Variants of a nanobody against integrase

The target is integrase, possibly a single domain of it: MSRDPSVIDVQAEIAHWQARHAQGNLGAGKFSELSPVVKMACDIYLQAPRSSDQERLRLFRDRLEHHFISSSTQSNYEQLATDCWQRLGTRNR

The starting binder is this nanobody, numbered sequentially along its chain: QWQLVESGGGLVQAGGSLRLSCTASGRGGIIKGDGWYRQTAGNEREWVAFIFAGGTTDYADSVKGRFTISRDNAKNTVYLQMNSLKPEDTAVYYCARMVFDPGTYKLYVYWGQGTPVTVSS

A model of the two together, with the target as the first chain:
Amino acid sequence: MSRDPSVIDVQAEIAHWQARHAQGNLGAGKFSELSPVVKMACDIYLQAPRSSDQERLRLFRDRLEHHFISSSTQSNYEQLATDCWQRLGTRNR
Amino acid sequence: QWQLVESGGGLVQAGGSLRLSCTASGRGGIIKGDGWYRQTAGNEREWVAFIFAGGTTDYADSVKGRFTISRDNAKNTVYLQMNSLKPEDTAVYYCARMVFDPGTYKLYVYWGQGTPVTVSS
Repeated sequence: MSRDPSVIDVQAEIAHWQARHAQGNLGAGKFSELSPVVKMACDIYLQAPRSSDQERLRLFRDRLEHHFISSSTQSNYEQLATDCWQRLGTRNR
Repeated sequence: QWQLVESGGGLVQAGGSLRLSCTASGRGGIIKGDGWYRQTAGNEREWVAFIFAGGTTDYADSVKGRFTISRDNAKNTVYLQMNSLKPEDTAVYYCARMVFDPGTYKLYVYWGQGTPVTVSS
């Protein structure tokens, strides 16, 4: 029985979304503000890889410090996290 | 590199309680937290409970209010107290340690071997 750990290459995921950001696909703003969101999405996916997107969003919201962010910024972060999970789930299949 | 060993599984009647233990040994990386997971035959492993390095806890909706995760840092041990057990809680329970390696920028999960829990009606 294998004892190898499950793993996510966080740098590869960040590189993917950085390229999408450079194409204008993740909205305005600096990617430096989005890369922690990608890392958090990876953390949550590894914690709950078989959970629904709704359960992972609850985990995501719990981890976000909601102080001083607008509802549109939070919505953008939640969409990015959801897109990350969709991508990770497709590669995991 | 981490090694995890679960114990405390067994047979229990519905409505009963069990306490699972998970002892971690090893070193390396930045520990993000520890969790409990369970798997039934023919299904994929599902998340049950998580305790972050800072002590905050979180639970899957199906166990909230019945299960409690806790940690004893002196013993490097994580516990899952399972109360009000139901037949649908029957599974092999695994503990896991989530670790970030800043040198390789990879996020790892280290798994235990599992401890079976059977809840009879």

All structures and outcomes here are predictions from a structural model, and none has been verified by experiment.

1. Q: Is changing the binder's phenylalanine 50 to arginine harmful or helpful? A: Very harmful, the prediction suggests. In the starting design, Phe50 of CDR2 rests against the target's Gln47. With arginine there, the model finds no reliable placement for the binder, so a long, charged side chain probably suits this spot poorly. The starting design remains the template, the best design so far and the one on which the next change is made.

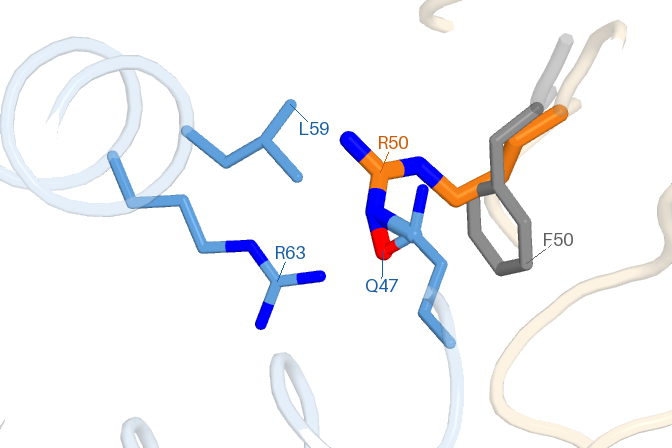
Binder phenylalanine 50 (gray) to arginine (orange), with the target's Gln47, Leu59 and Arg63 in blue. Only one of the repeated predictions is pictured each time, with dashes for its possible hydrogen bonds; a bond that most other predictions lack is treated as absent in the text.

2. Q: Which way does predicted affinity move on changing tyrosine 105 to alanine? A: Downward. The binder's Tyr105, in CDR3, forms a backbone hydrogen bond with the target's Val10 and lies against Val10, Gln11 and Ile14 on a helix. The alanine variant cannot be placed with confidence, perhaps because a lone methyl group covers too little of that helix. The template keeps tyrosine.

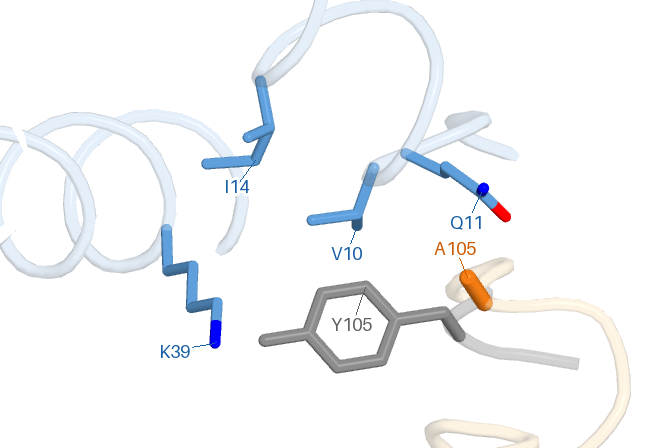
Binder tyrosine 105 to alanine, beside the target's Val10, Gln11, Ile14 and Lys39.

3. Q: Does changing phenylalanine 52 to tyrosine weaken binding? A: No, it is predicted to strengthen it greatly. In CDR2, Phe52 leans on the target's Arg63. Tyrosine keeps that contact, reaches the target's Gln47 and hydrogen bonds to both, although the binder's Asp61 loses its salt bridge to the target's Arg58. The added hydroxyl plausibly suits these polar neighbors better than a bare ring does. This variant becomes the template.

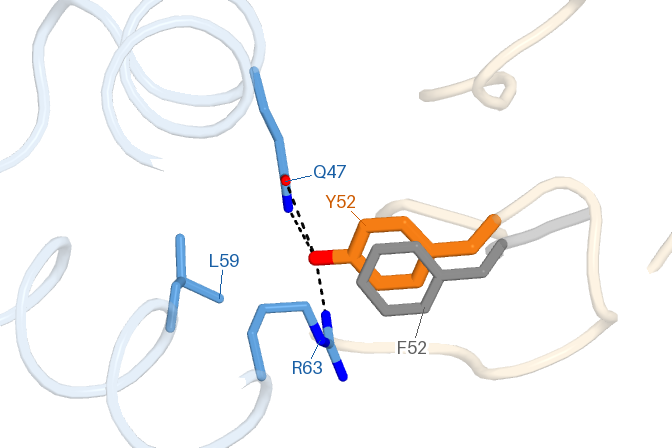
Binder phenylalanine 52 to tyrosine, with the target's Gln47, Leu59 and Arg63.

4. Q: A quick check on leucine 107 to aspartate: gain, loss or wash? A: A large predicted loss. Leu107 of CDR3 pairs its backbone with the target's Ile8 and sets its side chain against the target's Asp43 and Leu46. The variant has no dependable modelled arrangement. Aspartate likely gives up hydrophobic contact while bringing a negative charge close to Asp43, and the change is dropped.

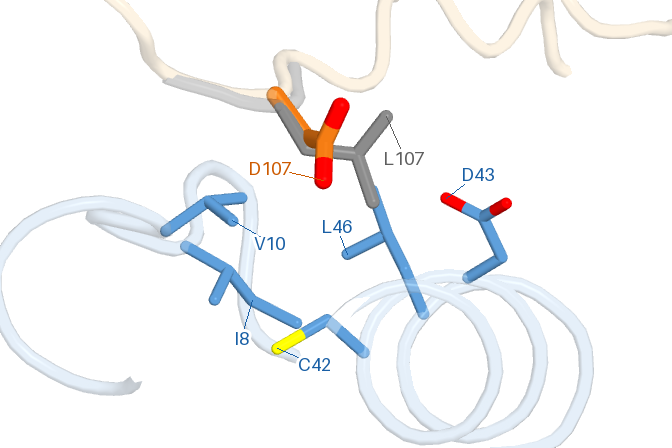
Binder leucine 107 to aspartate, overlaid on the template's pose, with the target's Ile8, Val10, Cys42, Asp43 and Leu46.

5. Q: What does changing valine 109 to serine do to binding? A: Next to nothing, as computed. At this CDR3 position, both residues make a backbone hydrogen bond with the target's Ser6 and touch its Leu46. Nearby, the binder's Leu107 trades contact with the target's Leu46 for Val10. The preserved contacts may explain why a small polar residue is tolerated. The template is unchanged.

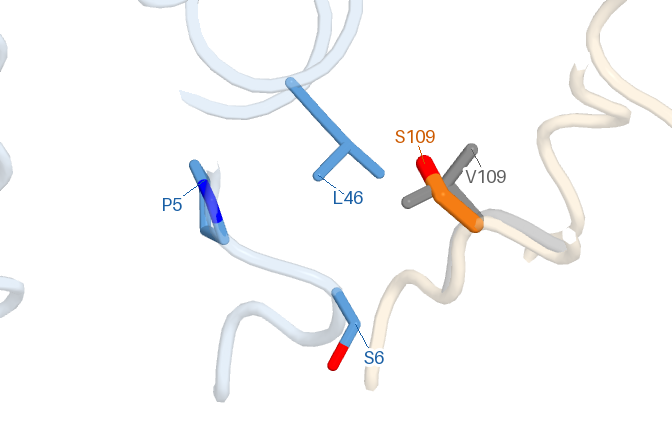
Binder valine 109 to serine, near the target's Pro5, Ser6 and Leu46.

6. Q: Is aspartate 58 to alanine a harmful or a helpful change? A: Helpful, according to the model. The binder's Asp58, in CDR2, forms a salt bridge with the target's Arg58 and touches its Leu59, but also sits near its negatively charged Asp62. Alanine only grazes the target's Gln47 and Leu59, and the binder's Asp61 regains its bridge to Arg58. The gain may come from removing repulsion while the arginine still has a partner. Ala58 joins the template.

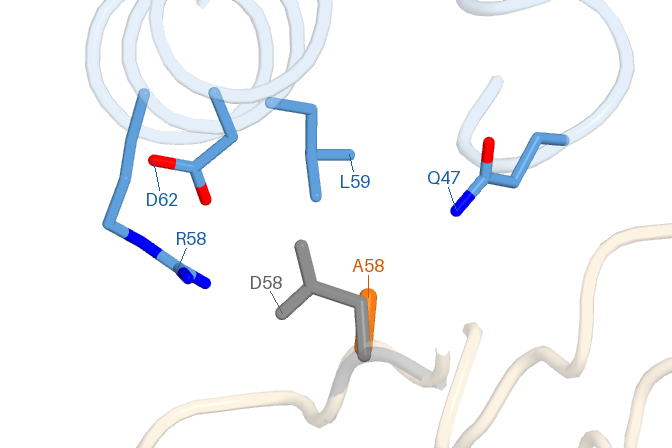
Binder aspartate 58 to alanine, with the target's Gln47, Arg58, Leu59 and Asp62.

7. Q: In which direction does affinity move with methionine 98 to leucine? A: Nowhere much; it is predicted to stay put. Either side chain at this CDR3 position lies against the target's Asp43 and Leu46, while the binder's Val109 shifts its packing from the target's Leu46 to Ser6. A hydrophobic residue of similar size seems to do the same job. Methionine stays in the template.

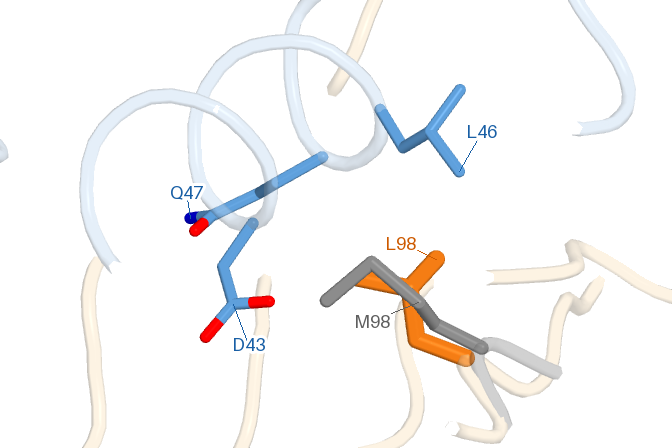
Binder methionine 98 to leucine, beside the target's Asp43, Leu46 and Gln47.

8. Q: Does changing leucine 107 to asparagine weaken binding? A: Yes, the model predicts a severe weakening. The template's Leu107 nestles against Cys42, Asp43 and Leu46 on a target helix, whereas the asparagine variant yields no trustworthy complex. Since neutral asparagine fares badly just as aspartate does, the shared problem is probably a polar group in a place that favors a hydrophobic one. Leucine is retained.

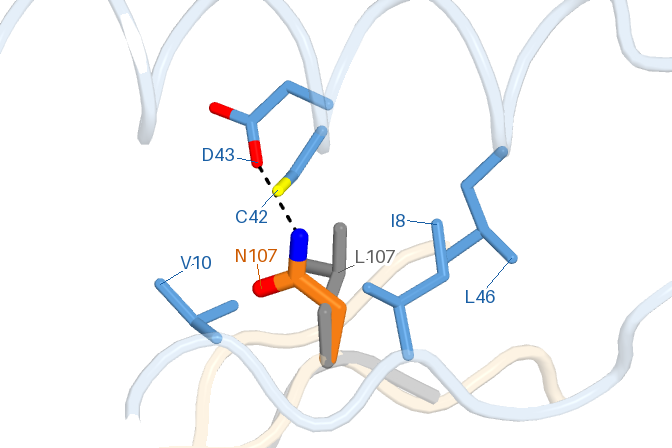
Binder leucine 107 to asparagine, among the target's Ile8, Val10, Cys42, Asp43 and Leu46.

9. Q: Tyrosine 105 to aspartate: gain, loss or wash? A: A loss in predicted affinity. In this template, Tyr105 bonds through its backbone to the target's Val10 and Gln11, rests against both, and also touches and hydrogen bonds to the target's Lys39. Aspartate keeps only the backbone bond to Val10 and the packing against Gln11. Like alanine, it may be too short for this site, and it is not carried forward.

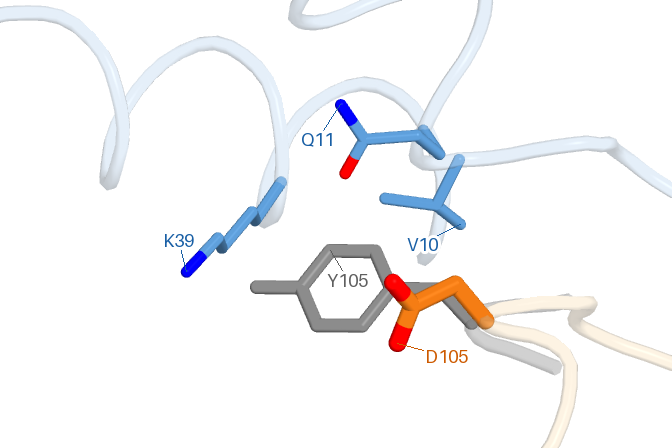
Binder tyrosine 105 to aspartate, with the target's Val10, Gln11 and Lys39.

10. Q: What consequence does tyrosine 52 to aspartate have for binding? A: Binding is expected to become much weaker. The template's Tyr52 hydrogen bonds to the target's Gln47 and lies against both Gln47 and Arg63. Aspartate makes no lasting contact with the target, despite the nearby arginine. One possible cost is a charge left at the interface without a partner. The template keeps Tyr52.

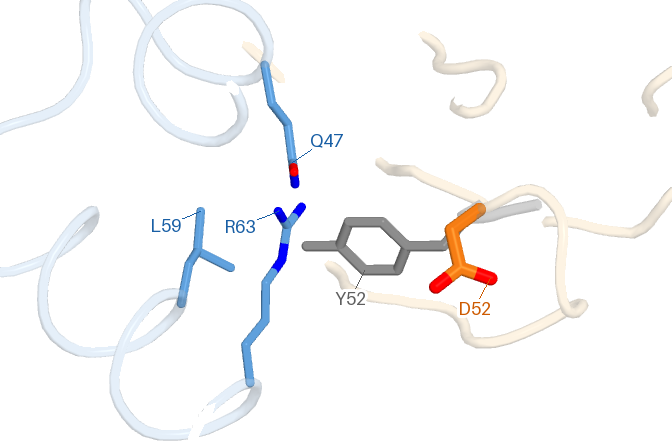
Binder tyrosine 52 to aspartate, near the target's Gln47, Leu59 and Arg63.

11. Q: Is changing valine 109 to leucine harmful or helpful? A: Helpful, going by the prediction. Leucine preserves valine's backbone bond with the target's Ser6 and its contact with Leu46. Elsewhere, the binder's Met98 now reaches the target's Gln47, and its framework residue Trp111 gains a hydrogen bond to Ser6. The longer aliphatic side chain may seat this part of the binder more snugly. This variant becomes the template.

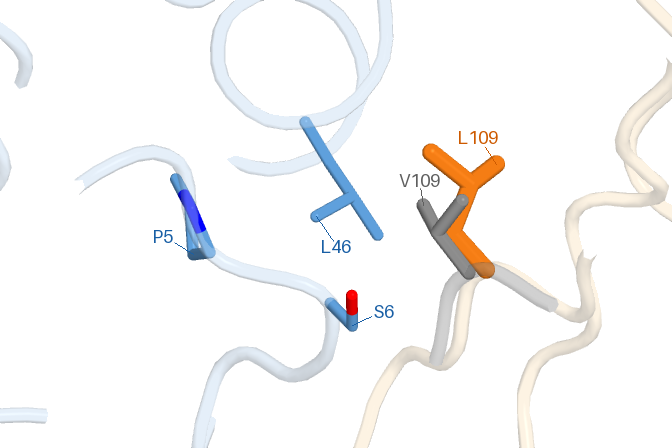
Binder valine 109 to leucine, with the target's Pro5, Ser6 and Leu46.

12. Q: Where does modelled affinity go with methionine 98 to tyrosine? A: Steeply downward. Met98 touches the target's Asp43, Leu46 and Gln47. Tyrosine holds on to the first two and adds hydrogen bonding to Asp43, but the binder's Lys32, in CDR1, loses its salt bridge to that residue and ends up near the target's like-charged Lys39. The binder's Trp47 also loses contact with Gln47, and its Phe100 moves from the target's Val10 to Lys39. The bulky ring seems to disturb more than its new bonds repay, so Met98 stays.

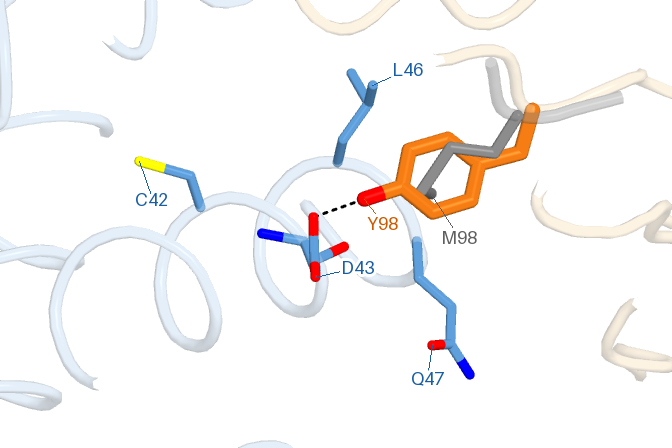
Binder methionine 98 to tyrosine, beside the target's Cys42, Asp43, Leu46 and Gln47.

13. Q: Does phenylalanine 50 to asparagine weaken binding? A: Yes, it is predicted to. Both residues touch the target's Gln47, so the contacts alone do not explain the drop. Taken with the arginine variant, the result suggests that a broad nonpolar face serves better here than a polar side chain. Phe50 remains in the template.

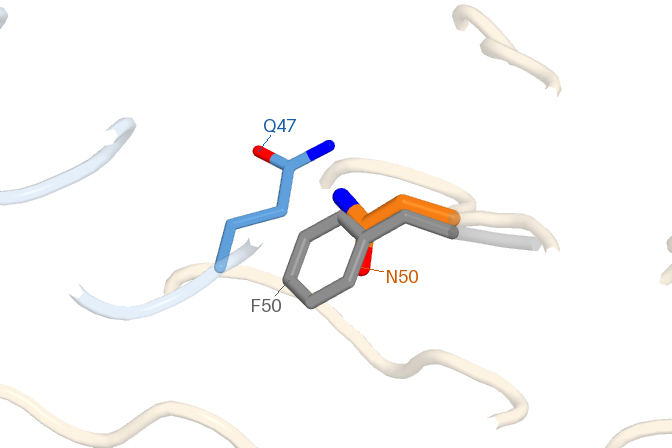
Binder phenylalanine 50 to asparagine, next to the target's Gln47.

14. Q: A quick check on tyrosine 105 to glutamate: gain, loss or wash? A: A wash, as modelled. Glutamate gives up tyrosine's packing against the target's Val10 and its interactions with Lys39, yet still touches Gln11 and keeps the backbone bonds to both Val10 and Gln11. Aspartate, with the same charge, loses the bond to Gln11. A side chain long enough to support this backbone pairing may therefore matter more than the ring itself. The template is unchanged.

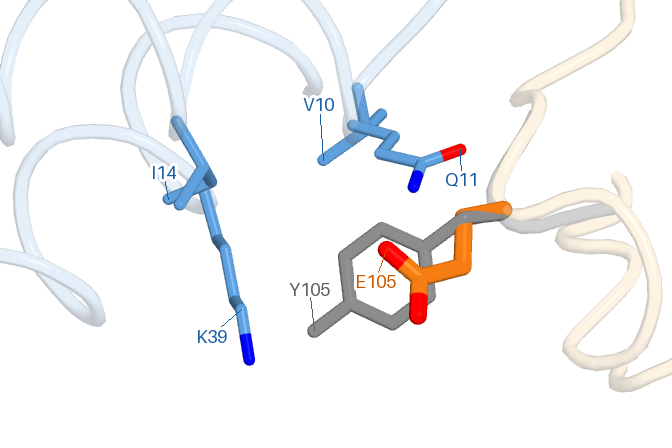
Binder tyrosine 105 to glutamate, with the target's Val10, Gln11, Ile14 and Lys39.

15. Q: What follows for binding from changing tyrosine 52 to proline? A: Very little; predicted binding is about the same. Tyrosine's contacts with the target's Gln47 and Arg63 disappear, and proline forms no persistent ones of its own. The contacts do not explain why proline matches tyrosine when phenylalanine and aspartate fall far short of it. Hydrogen bonding from this position is evidently not essential in the model. The template retains tyrosine.

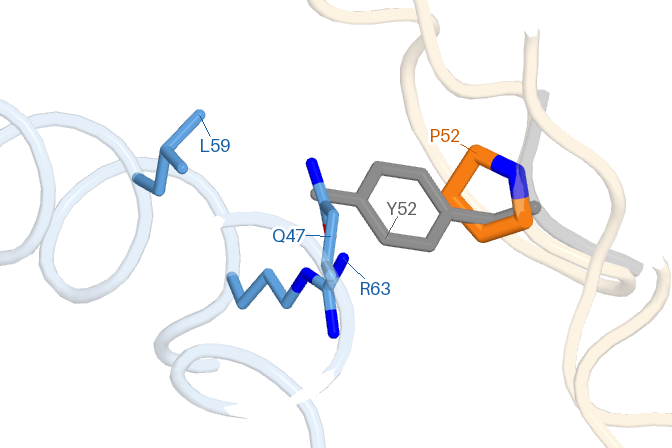
Binder tyrosine 52 to proline, beside the target's Gln47, Leu59 and Arg63.

16. Q: Is leucine 109 to histidine harmful or helpful? A: Harmful, by the model's estimate. Histidine still touches the target's Leu46 but lacks leucine's backbone bond to Ser6. Other binder residues lose their hold too: Met98 its contact with the target's Gln47, Tyr105 its backbone bond to Gln11, and Trp111 its hydrogen bond to Ser6. The rigid ring may push CDR3 out of an alignment that valine, serine and leucine all allow. Leu109 stays.

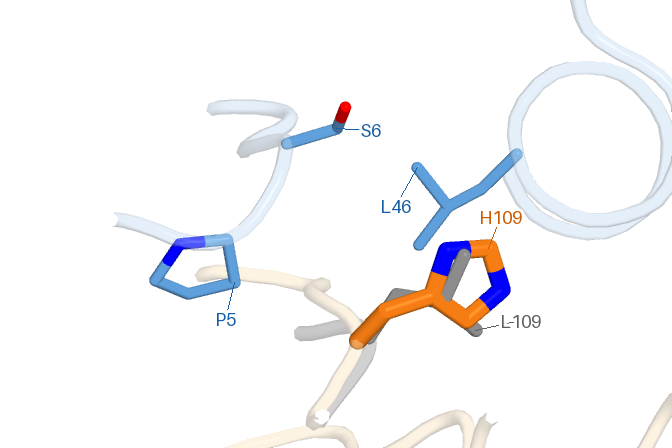
Binder leucine 109 to histidine, near the target's Pro5, Ser6 and Leu46.

17. Q: Which direction does affinity take with leucine 107 to isoleucine? A: Neither; the prediction stays about level. Isoleucine keeps the backbone bond to the target's Ile8 and the contacts with Asp43 and Leu46, and it lies against Ile8 and Val10 in place of Cys42. The binder's Phe100 loses touch with Val10. Hydrophobic character appears to count for more here than exact branching. The template keeps leucine.

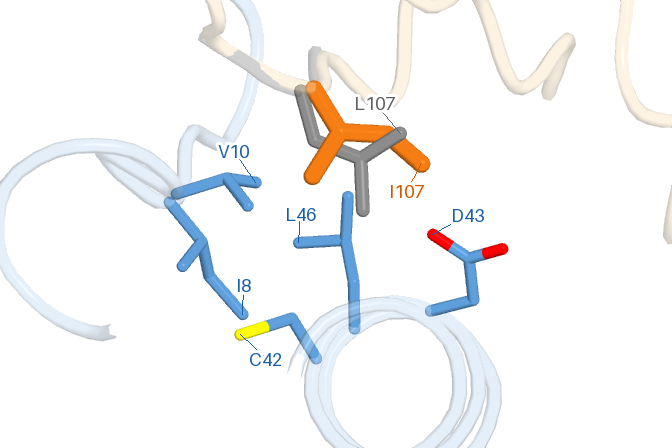
Binder leucine 107 to isoleucine, among the target's Ile8, Val10, Cys42, Asp43 and Leu46.

The best design overall is variant 11, which combines phenylalanine 52 to tyrosine, aspartate 58 to alanine and valine 109 to leucine. It is predicted to bind far better than the starting design, and its interface is modelled with confidence.

Its sequence is: QWQLVESGGGLVQAGGSLRLSCTASGRGGIIKGDGWYRQTAGNEREWVAFIYAGGTTAYADSVKGRFTISRDNAKNTVYLQMNSLKPEDTAVYYCARMVFDPGTYKLYLYWGQGTPVTVSS

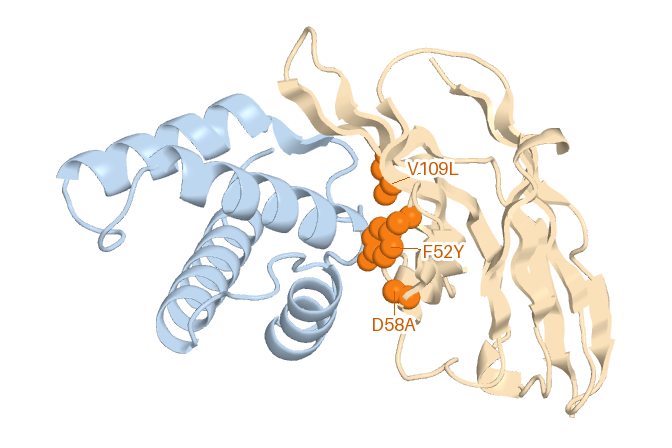
The whole final complex, with the target in pale blue, the binder in pale orange and the side chains that differ from the start as orange spheres.

What does this target want from a binder? The predictions favor a CDR3 whose backbone at positions 105, 107 and 109 pairs with the target from Ser6 to Gln11, while hydrophobic side chains cover the helix around the target's Leu46. Binder position 107 does best with leucine or isoleucine, and position 98 with methionine or leucine. Position 109 favors leucine over the smaller valine or serine, and position 105 accepts tyrosine or glutamate.

In CDR2, the predictions favor phenylalanine at 50 against the target's Gln47, and tyrosine at 52 against its Gln47 and Arg63, although proline does about as well there for unclear reasons. Alanine is preferred to aspartate at 58, near the target's Asp62. The binder's Lys32, Glu44 and Asp61 add modelled salt bridges to the target's Asp43, Arg50 and Arg58, respectively, but no variant tests them directly.

The predictions argue most strongly against aspartate or asparagine at binder position 107, tyrosine at 98, arginine at 50 and aspartate at 52. They also disfavor asparagine at 50, the short alanine or aspartate at 105, and histidine at 109.